A tryptophan on a strand of the target, a bacterial mRNA interferase, offers its broad ring to the binder amid a surface of histidines, prolines and small polar residues. The binder is a nanobody (VHH). All structures and outcomes here are model predictions, and none has been tested by experiment.

Target sequence: MSGNAKTIHRGDLFWIEPDATRGSIPGHRHPHVVIQDDVFNRSRIHTVVVCALTSNLKKANEPGNVLLEVGEGHLPTQSVVVVSQVSSVDKESLGEYIGSLSAERVEQIVDGLRFQQASFFRH

Starting nanobody: QVQLQESGGGLVQAGGSLRLSCAASGRTSSIKTMGWFRQAPGTEREFVAAIIRSDGSAYYADSVKGRFTISIDKAKNTVYLQMNSLKPEDTAVYYCAAVVDVDGDLMDLYWGQGTQVTVSS

Folding the sequences together gives this model.
């Protein structure tokens, strides 16, 4: 019974390593925040929807993105949630648990996602 | 590419003080942030304090503000955590951490081996 038995919650932060086809050096990775509703997180669905974080603080200037401070959610450095970088990943592909964001921060991220997706429908 | 060596842990009475040190070696010029995390048995690892190498900006968890001070000696590539007014709830293994930015986007996160701090009441 090895492995992480932790229940995944919306707002949880995990390390996820980039696709090996990018030529990445081992250990290079992004934190990701779970944005999938807990109804689905508790289900038998084997995937989870996540949003990437970056250490590139210039990304904070892009509409909808959210700047997180050092230590927030136990993050080791300042990070930006990039609302345009949403992906569906296997729950078993999640790396080490980092911590969890507050409900207020999760709402800001959701608001940023709505803003980004609203531009998709402008015509 | 970065190795971290912690020292200074031990047993101390409540209200006492300890100073932790973490010496970095290897490609230390690439380090952007150094800091401390801690983990008590049966809990998740939690943030304690960090310092930005370039400008010396320090950040603290609410639980340690006013009691702990982080500092850095850039010449020795060593970060310190001065822990005053220690409480039994500060008992944990303390880990040094270093963050290196990669390509302006990815992170390399390095950990020390951990040093035990035990605060008796």
């Amino acid at each position: 019974m090895s492995g992480n038995a932790k229940t995944i919650h919306r707002g949880d932060l995990f390390w996820i390593e980039p696709d090996a086809t990018r030529g990445s050096i081992p250990g290079h990775r992004h934190p990701h925040v779970v944005i999938q509703d807990d109804v689905f997180n508790r289900s038998r669905i084997h995937t989870v929807v996540v949003c990437a974080l970056t250490s590139n603080l210039k990304k904070a200037n892009e509409p909808g993105n959210v700047l997180l401070e050092v230590g927030e959610g136990h993050l080791p450095t300042q990070s930006v949630v990039v609302v345009s970088q949403v992906s569906s990943v296997d729950k078993e592909s999640l790396g080490e648990y980092i911590g969890s964001l507050s409900a207020e921060r999760v709402e800001q991220i959701v608001d940023g996602l709505r803003f980004q997706q609203a531009s998709f429908f402008r015509h | 590419q970065v190795q971290l060596q912690e020292s200074g842990g031990g047993l101390v009475q409540a209200g006492g003080s300890l100073r932790l040190s973490c010496a970095a070696s290897g490609r230390t010029s690439s380090i952007k942030t150094m800091g401390w995390f801690r983990q008590a048995p049966g809990t998740e690892r939690e943030f304690v304090a960090a310092i930005i190498r370039s400008d010396g900006s320090a950040y603290y968890a609410d639980s340690v503000k006013g009691r702990f001070t982080i500092s850095i000696d850039k010449a020795k590539n060593t970060v310190y955590l001065q822990m005053n007014s220690l409480k039994p709830e500060d008992t944990a293994v303390y880990y040094c951490a270093a963050v290196v930015d990669v390509d302006g986007d990815l992170m390399d996160l390095y950990w020390g081996q951990g040093t035990q701090v035990t605060v008796s009441s």

Residues are numbered sequentially along each chain, not by an antibody scheme. At the start, the binder's CDR3 loop lies across target Trp15, His28 to Pro31, Thr54 to Asn56, Pro76 and Thr77. Its framework residues Phe37 and Phe47 meet the target loop that runs from Val70 to Pro76. Every substitution is in the binder, and each mutant is compared with the baseline, the best design up to that point.

## Mutant 1: D105E

Q: What happens when the acidic side chain at CDR3 position 105 grows by one carbon?

A: D105E scores about level with the baseline and is not kept. The binder's Asp105 hydrogen-bonds to target His30, Thr54 and Ser55. Glutamate keeps Thr54 and reaches Asn56, but gives up the other partners. The exchange of polar contacts appears to be roughly even.

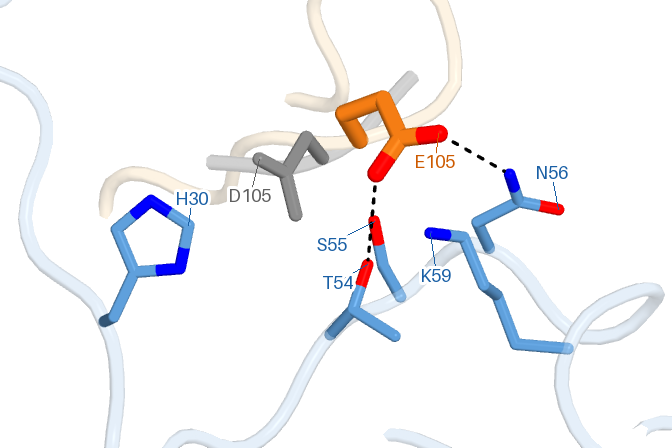
D105E near target His30, Thr54, Ser55 and Asn56, with the old side chain gray, the new one orange and target residues blue. Each close-up shows one of several predicted models, with close polar atoms joined by dashes; the text goes by what most predictions agree on, which may be fewer bonds.

## Mutant 2: M107F

Q: How does a phenylalanine fare in place of the CDR3 methionine?

A: M107F is predicted to strengthen binding and becomes the baseline. The binder's Met107 rests against target Trp15, Pro31, Ser55 and Thr77, with a backbone hydrogen bond to Arg29. Phenylalanine leaves Ser55 and Arg29 but adds Pro76. A flat, rigid ring probably suits this patch of tryptophan and prolines better than a flexible chain does. The gain comes even though binder Thr33, Asp101 and Asp105 lose hydrogen bonds, with only Asp105 finding a new partner, target Asn56.

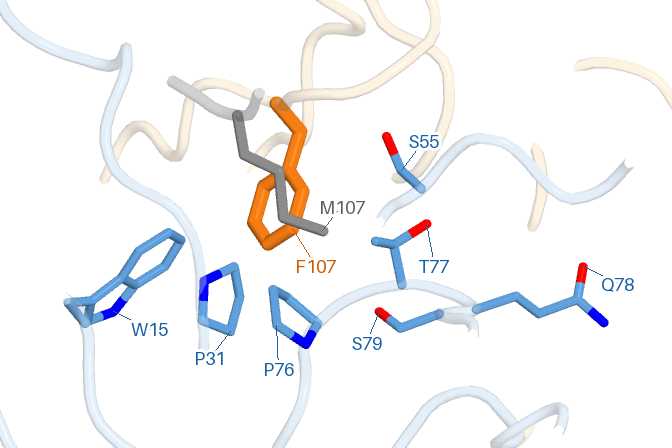
M107F among target Trp15, Pro31, Ser55, Pro76 and Thr77.

## Mutant 3: V99A and D105E

Q: What if D105E is paired with V99A, also in CDR3?

A: The calculation favors the pair, and both substitutions are carried forward. The binder's Ala99 touches target Pro76 and Thr77, as valine did. Glu105 keeps aspartate's backbone bonds with Thr54 and Ser55 and its bond to Asn56, while adding a side-chain bond to Thr54 and packing against Asn56. Binder Thr33 regains its bond to target Thr77, though Leu106 slips off His28 and Phe107 off Pro31. D105E alone made little difference earlier, but that was before M107F, so neither substitution can claim the credit.

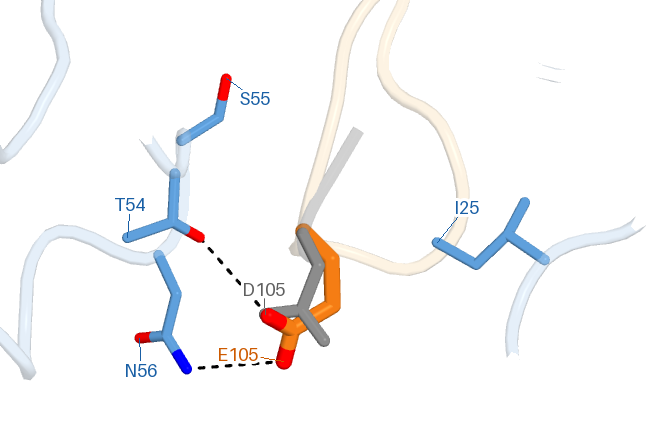
D105E beside target Ile25, Thr54, Ser55 and Asn56.

## Mutant 4: Y59D and D103Q

Q: What comes of adding an acid in CDR2 with Y59D while removing one in CDR3 with D103Q?

A: This mutant scores far below the baseline and is dropped. The binder's Asp59 still touches target Val70, as tyrosine did, and Gln103 settles against Ile25, which aspartate only grazed. No contact at either position disappears. A charge beside nonpolar Val70 is a plausible cost, but this mutant cannot separate the two effects.

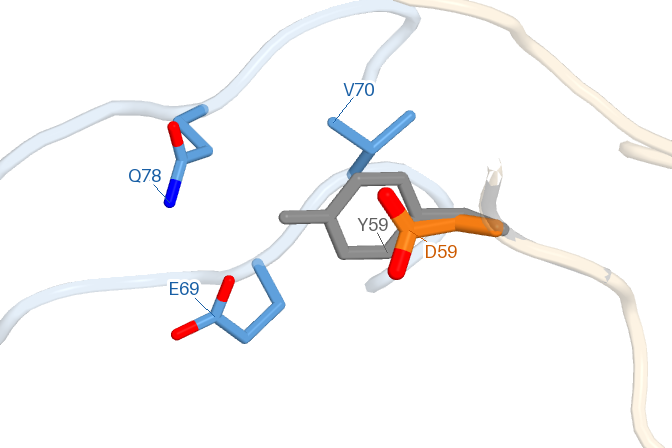
Y59D near target Glu69, Val70 and Gln78.

## Mutant 5: A99I and F107L

Q: How does CDR3 respond to A99I together with F107L?

A: The pair is predicted to impair binding severely and is discarded. In the baseline, binder Ala99 and Phe107 both lie against target Pro76 and Thr77, and the ring also covers Trp15. The mutant cannot be placed reliably on the target, so its contacts are unknown. Isoleucine may crowd the shared space, leucine may cover it poorly, or both.

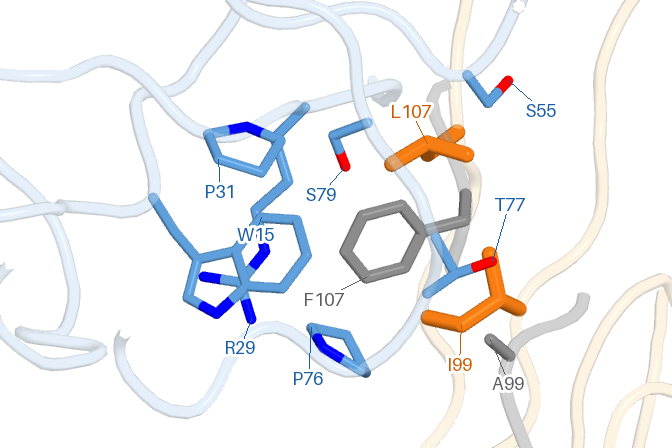
A99I and F107L with target Trp15, Pro31, Pro76 and Thr77.

## Mutant 6: D108P and L109Y

Q: What do D108P and L109Y do near the end of CDR3?

A: They are strongly disfavored by the calculation, and the baseline stays. The binder's Asp108 hydrogen-bonds to target His28, and Leu109 leans on Pro76. Proline cannot make that side-chain bond and restricts the backbone, while tyrosine needs more room than leucine. With no dependable model of this complex, either explanation is conjecture.

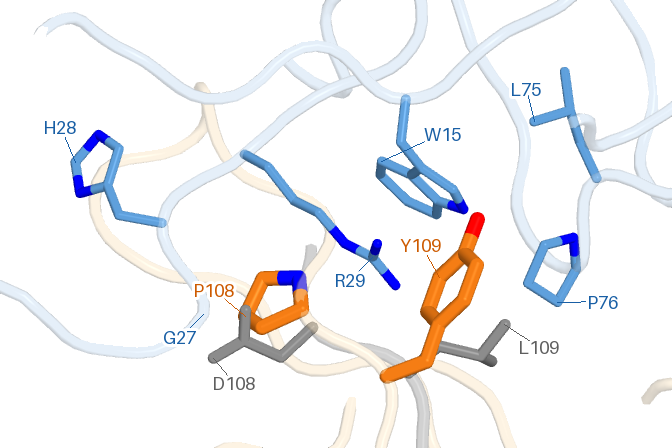
D108P and L109Y near target Trp15, His28 and Pro76.

## Mutant 7: Y59D

Q: What does the CDR2 substitution Y59D do by itself?

A: Y59D is predicted to weaken binding greatly and is not kept. It could therefore account for the result of mutant 4 without any help from D103Q. The binder's Asp59 remains against target Val70, and Ile52 joins it there, so the explanation probably lies in chemistry. A carboxylate is costly to shield from water beside a valine, and the neighboring target Glu69 may repel it.

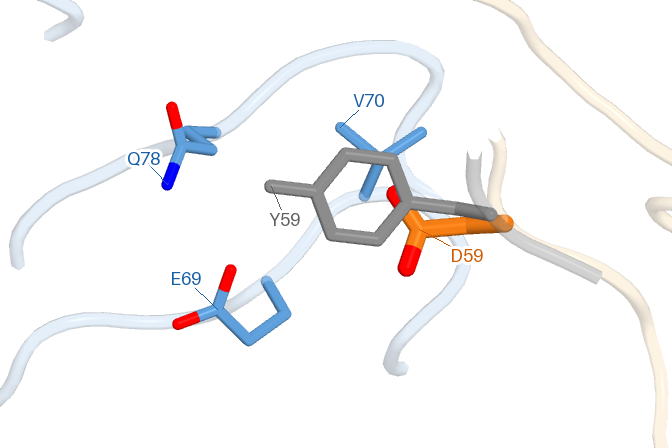
Y59D alongside target Glu69, Val70 and Gln78.

## Mutant 8: G104E and L106P

Q: What is the effect of G104E with L106P in the middle of CDR3?

A: The design falls far below the baseline and is set aside. Binder Gly104 had a backbone hydrogen bond with target Asn56, and Leu106 lay against Ile25 and His30. The mutant yields no trustworthy binding arrangement. Removing a flexible glycine and adding a rigid proline could each distort the loop, and their effects cannot be told apart.

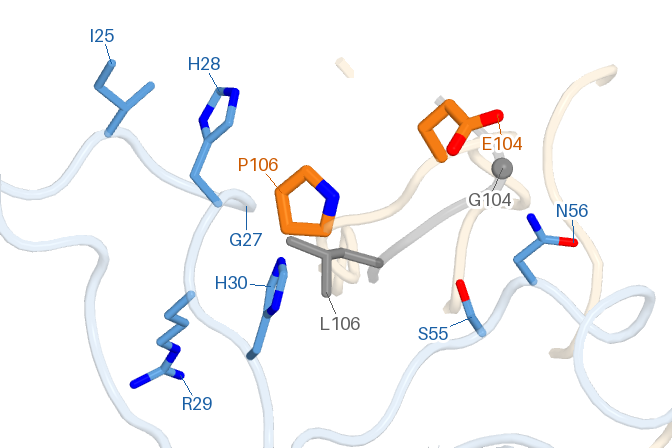
G104E and L106P near target Ile25, His30 and Asn56.

## Mutant 9: I52L and Y59H

Q: How does CDR2 take I52L combined with Y59H?

A: The combination is predicted to be harmless but no help, so it is not adopted. The binder's Ile52 only brushes target Gln78, whereas leucine reaches Val70. His59 stays on Val70 as tyrosine did. A smaller, largely uncharged ring seems adequate here, although leucine could be making up for some loss.

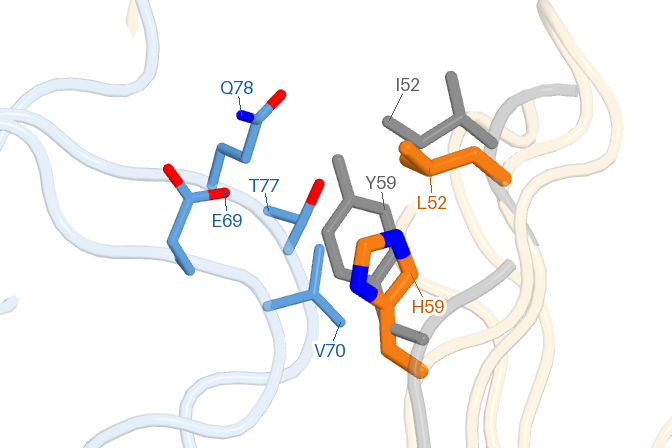
I52L and Y59H around target Glu69, Val70 and Gln78.

## Mutant 10: L106A and F107S

Q: What happens when L106A and F107S shrink adjacent CDR3 side chains?

A: Predicted binding weakens sharply, and the mutant is dropped. The binder's Ala106 keeps target His30 but loses Ile25. Ser107 hydrogen-bonds to Ser55 in place of the ring's packing on Trp15, Pro76 and Thr77. Nearby, binder Ala99, Gly104 and Asp108 lose their links to target Pro76, Asn56 and His28, respectively. The new hydrogen bond apparently cannot repay the combined loss of nonpolar surface.

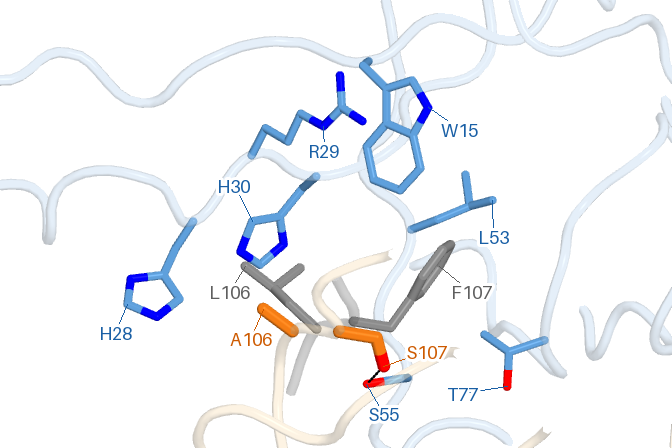
L106A and F107S with target Trp15, His30, Ser55 and Thr77.

## Mutant 11: Y59F

Q: What does removing the CDR2 tyrosine's hydroxyl with Y59F do?

A: The calculation shows no clear preference, and tyrosine stays. The binder's Phe59 rests on target Val70 just as Tyr59 does. Taken with the histidine and aspartate mutants, this suggests that the position suits a neutral ring and has little use for the hydroxyl.

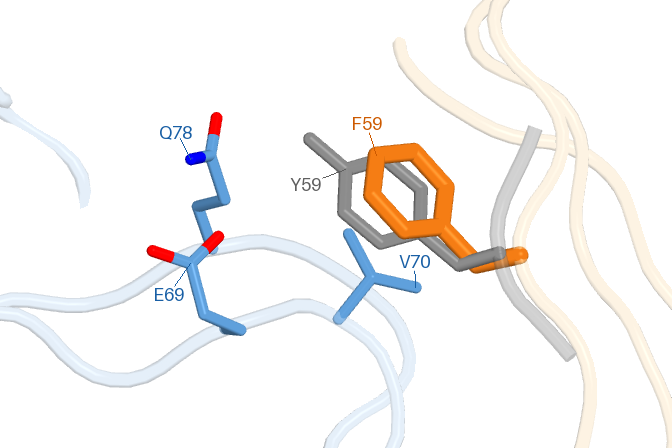
Y59F next to target Glu69, Val70 and Gln78.

## Mutant 12: S54K

Q: How does a positive charge introduced by S54K in CDR2 fare?

A: S54K leaves predicted binding about unchanged and is not kept. Neither serine nor lysine at binder position 54 makes lasting contact with the target, so the charge probably stays in water. Binder Ile52 comes to touch target Val70, with no evident benefit.

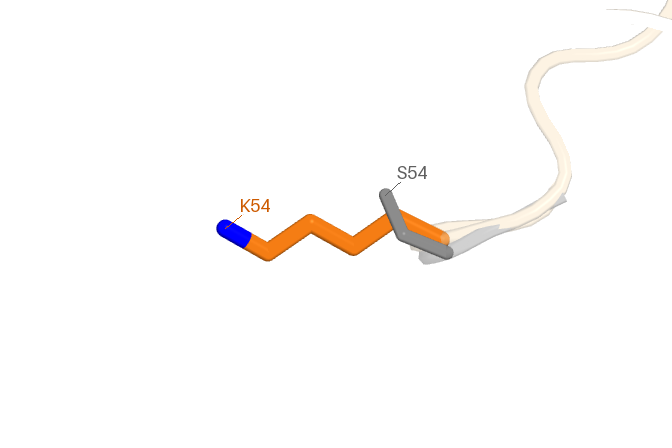
S54K, with no target residue near enough to be drawn.

## Mutant 13: K32Q

Q: What follows from removing a CDR1 charge with K32Q?

A: The mutant scores much like the baseline, which stands. Lysine and glutamine at binder position 32 both merely skim target Ser55 and Thr77, so the charge seems to contribute little. Binder Phe107 regains target Pro31 without shifting the outcome.

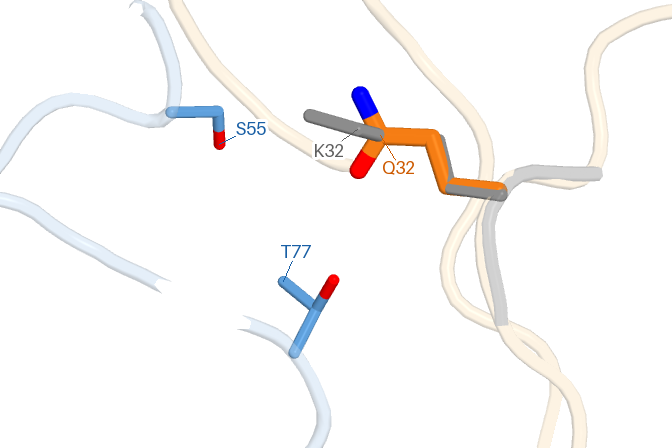
K32Q near target Ser55 and Thr77.

## Mutant 14: E105G

Q: What happens when E105G removes a CDR3 side chain altogether?

A: E105G is predicted to be very harmful and is discarded. The binder's Glu105 hydrogen-bonds to target Thr54 and Asn56, while glycine keeps only backbone bonds with Ser55. Binder Gly104 also loses its bond to Asn56, although Phe107 picks up Pro31. Aspartate and glutamate both work here, so a side chain that accepts hydrogen bonds probably anchors the loop. Consecutive glycines may also leave it too mobile.

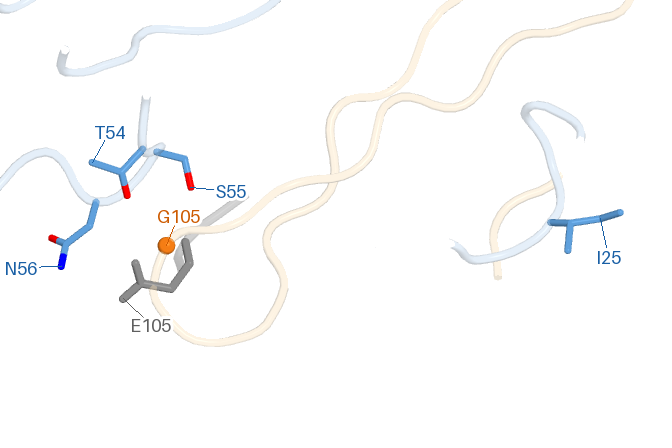
E105G beside target Thr54, Ser55 and Asn56.

## Mutant 15: L106Y

Q: How does tyrosine compare with leucine at CDR3 position 106?

A: L106Y is predicted to improve binding and becomes the baseline. The binder's Leu106 lies against target Ile25 and His30, whereas tyrosine contacts His28 and His30. An aromatic ring plausibly fits these histidine rings better than a branched chain does. Binder Phe107 also gains target Pro31, and Leu109 gains Trp15. The backbone bond from binder Gly104 to target Asn56 is lost, which suggests it is dispensable.

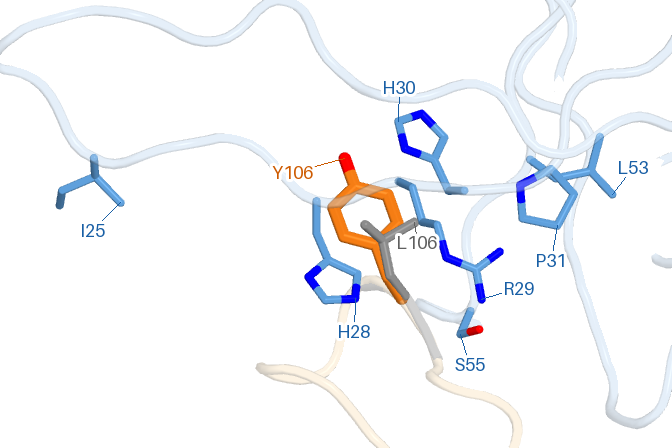
L106Y among target Ile25, His28, His30 and Pro31.

## Mutant 16: K32R

Q: What does K32R do in CDR1?

A: It scores about the same as the baseline and is not adopted. Where the binder's Lys32 hardly reaches target Ser55 and Thr77, arginine lies against Ser55 and hydrogen-bonds to its backbone. The added contact brings no clear gain, perhaps because an exposed bond competes with water.

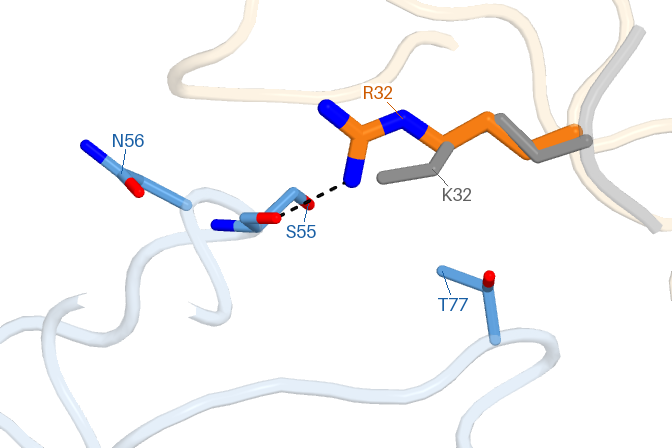
K32R near target Ser55, Asn56 and Thr77.

## Mutant 17: Y106F and F107Y

Q: What if the neighboring CDR3 rings trade places through Y106F and F107Y?

A: The swap is neither favored nor disfavored, so the baseline remains. The binder's Phe106 still meets target His28 and His30, and Tyr107 still covers Trp15, Pro31, Pro76 and Thr77. Binder residues 105 and 106 add backbone bonds to target Ser55, while Ala99 loses Pro76. The rings appear to matter more than which one carries the hydroxyl.

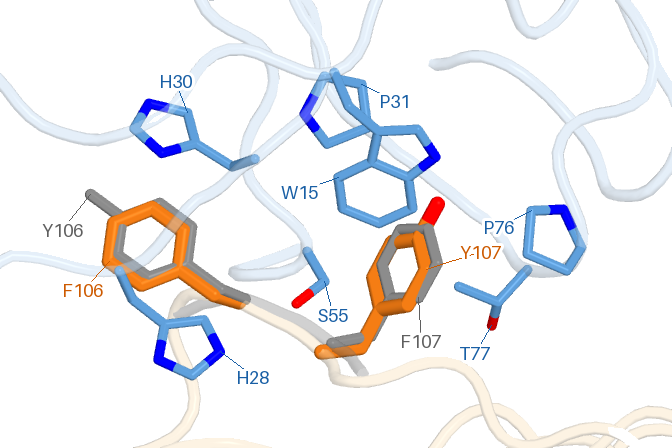
Y106F and F107Y with target Trp15, His28, His30, Pro31, Pro76 and Thr77.

## What this target wants from a binder

The best design is mutant 15, which carries V99A, D105E, L106Y and M107F. It scores far above the starting nanobody, and its interface is modelled with confidence.

Final nanobody: QVQLQESGGGLVQAGGSLRLSCAASGRTSSIKTMGWFRQAPGTEREFVAAIIRSDGSAYYADSVKGRFTISIDKAKNTVYLQMNSLKPEDTAVYYCAAAVDVDGEYFDLYWGQGTQVTVSS

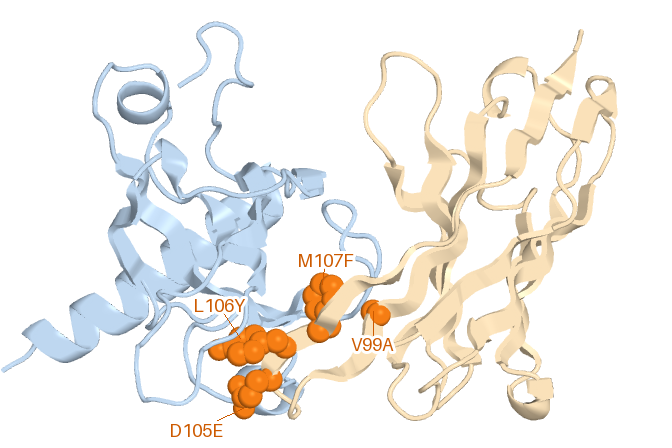
The whole final complex, with the target pale blue, the binder pale orange and the side chains that differ from the start as orange spheres.

The predictions favor a CDR3 with adjacent aromatic rings, one at binder position 107 over target Trp15, Pro31, Pro76 and Thr77, and one at 106 against His28 and His30. Beside them, they favor an acidic side chain at 105 that hydrogen-bonds to the target's Thr54 to Asn56 stretch. Outside CDR3, they favor a neutral ring at binder position 59 against target Val70.

Alanine fits at binder position 99, and Asp108 and Leu109 contact target His28 and the Trp15/Pro76 patch, respectively, though none of these was varied alone. Binder Thr33, Phe37, Glu44, Phe47 and Val102 complete the interface but were never substituted. Binder positions 32 and 54 tolerate the changes tried without predicted gain.

The clearest things to avoid, according to the predictions, are aspartate at binder position 59 and glycine at 105. Paired substitutions also warn against shrinking 106 and 107 together, combining a bulkier 99 with a nonaromatic 107, and placing proline at 106 or 108, although individual blame is uncertain in those mutants.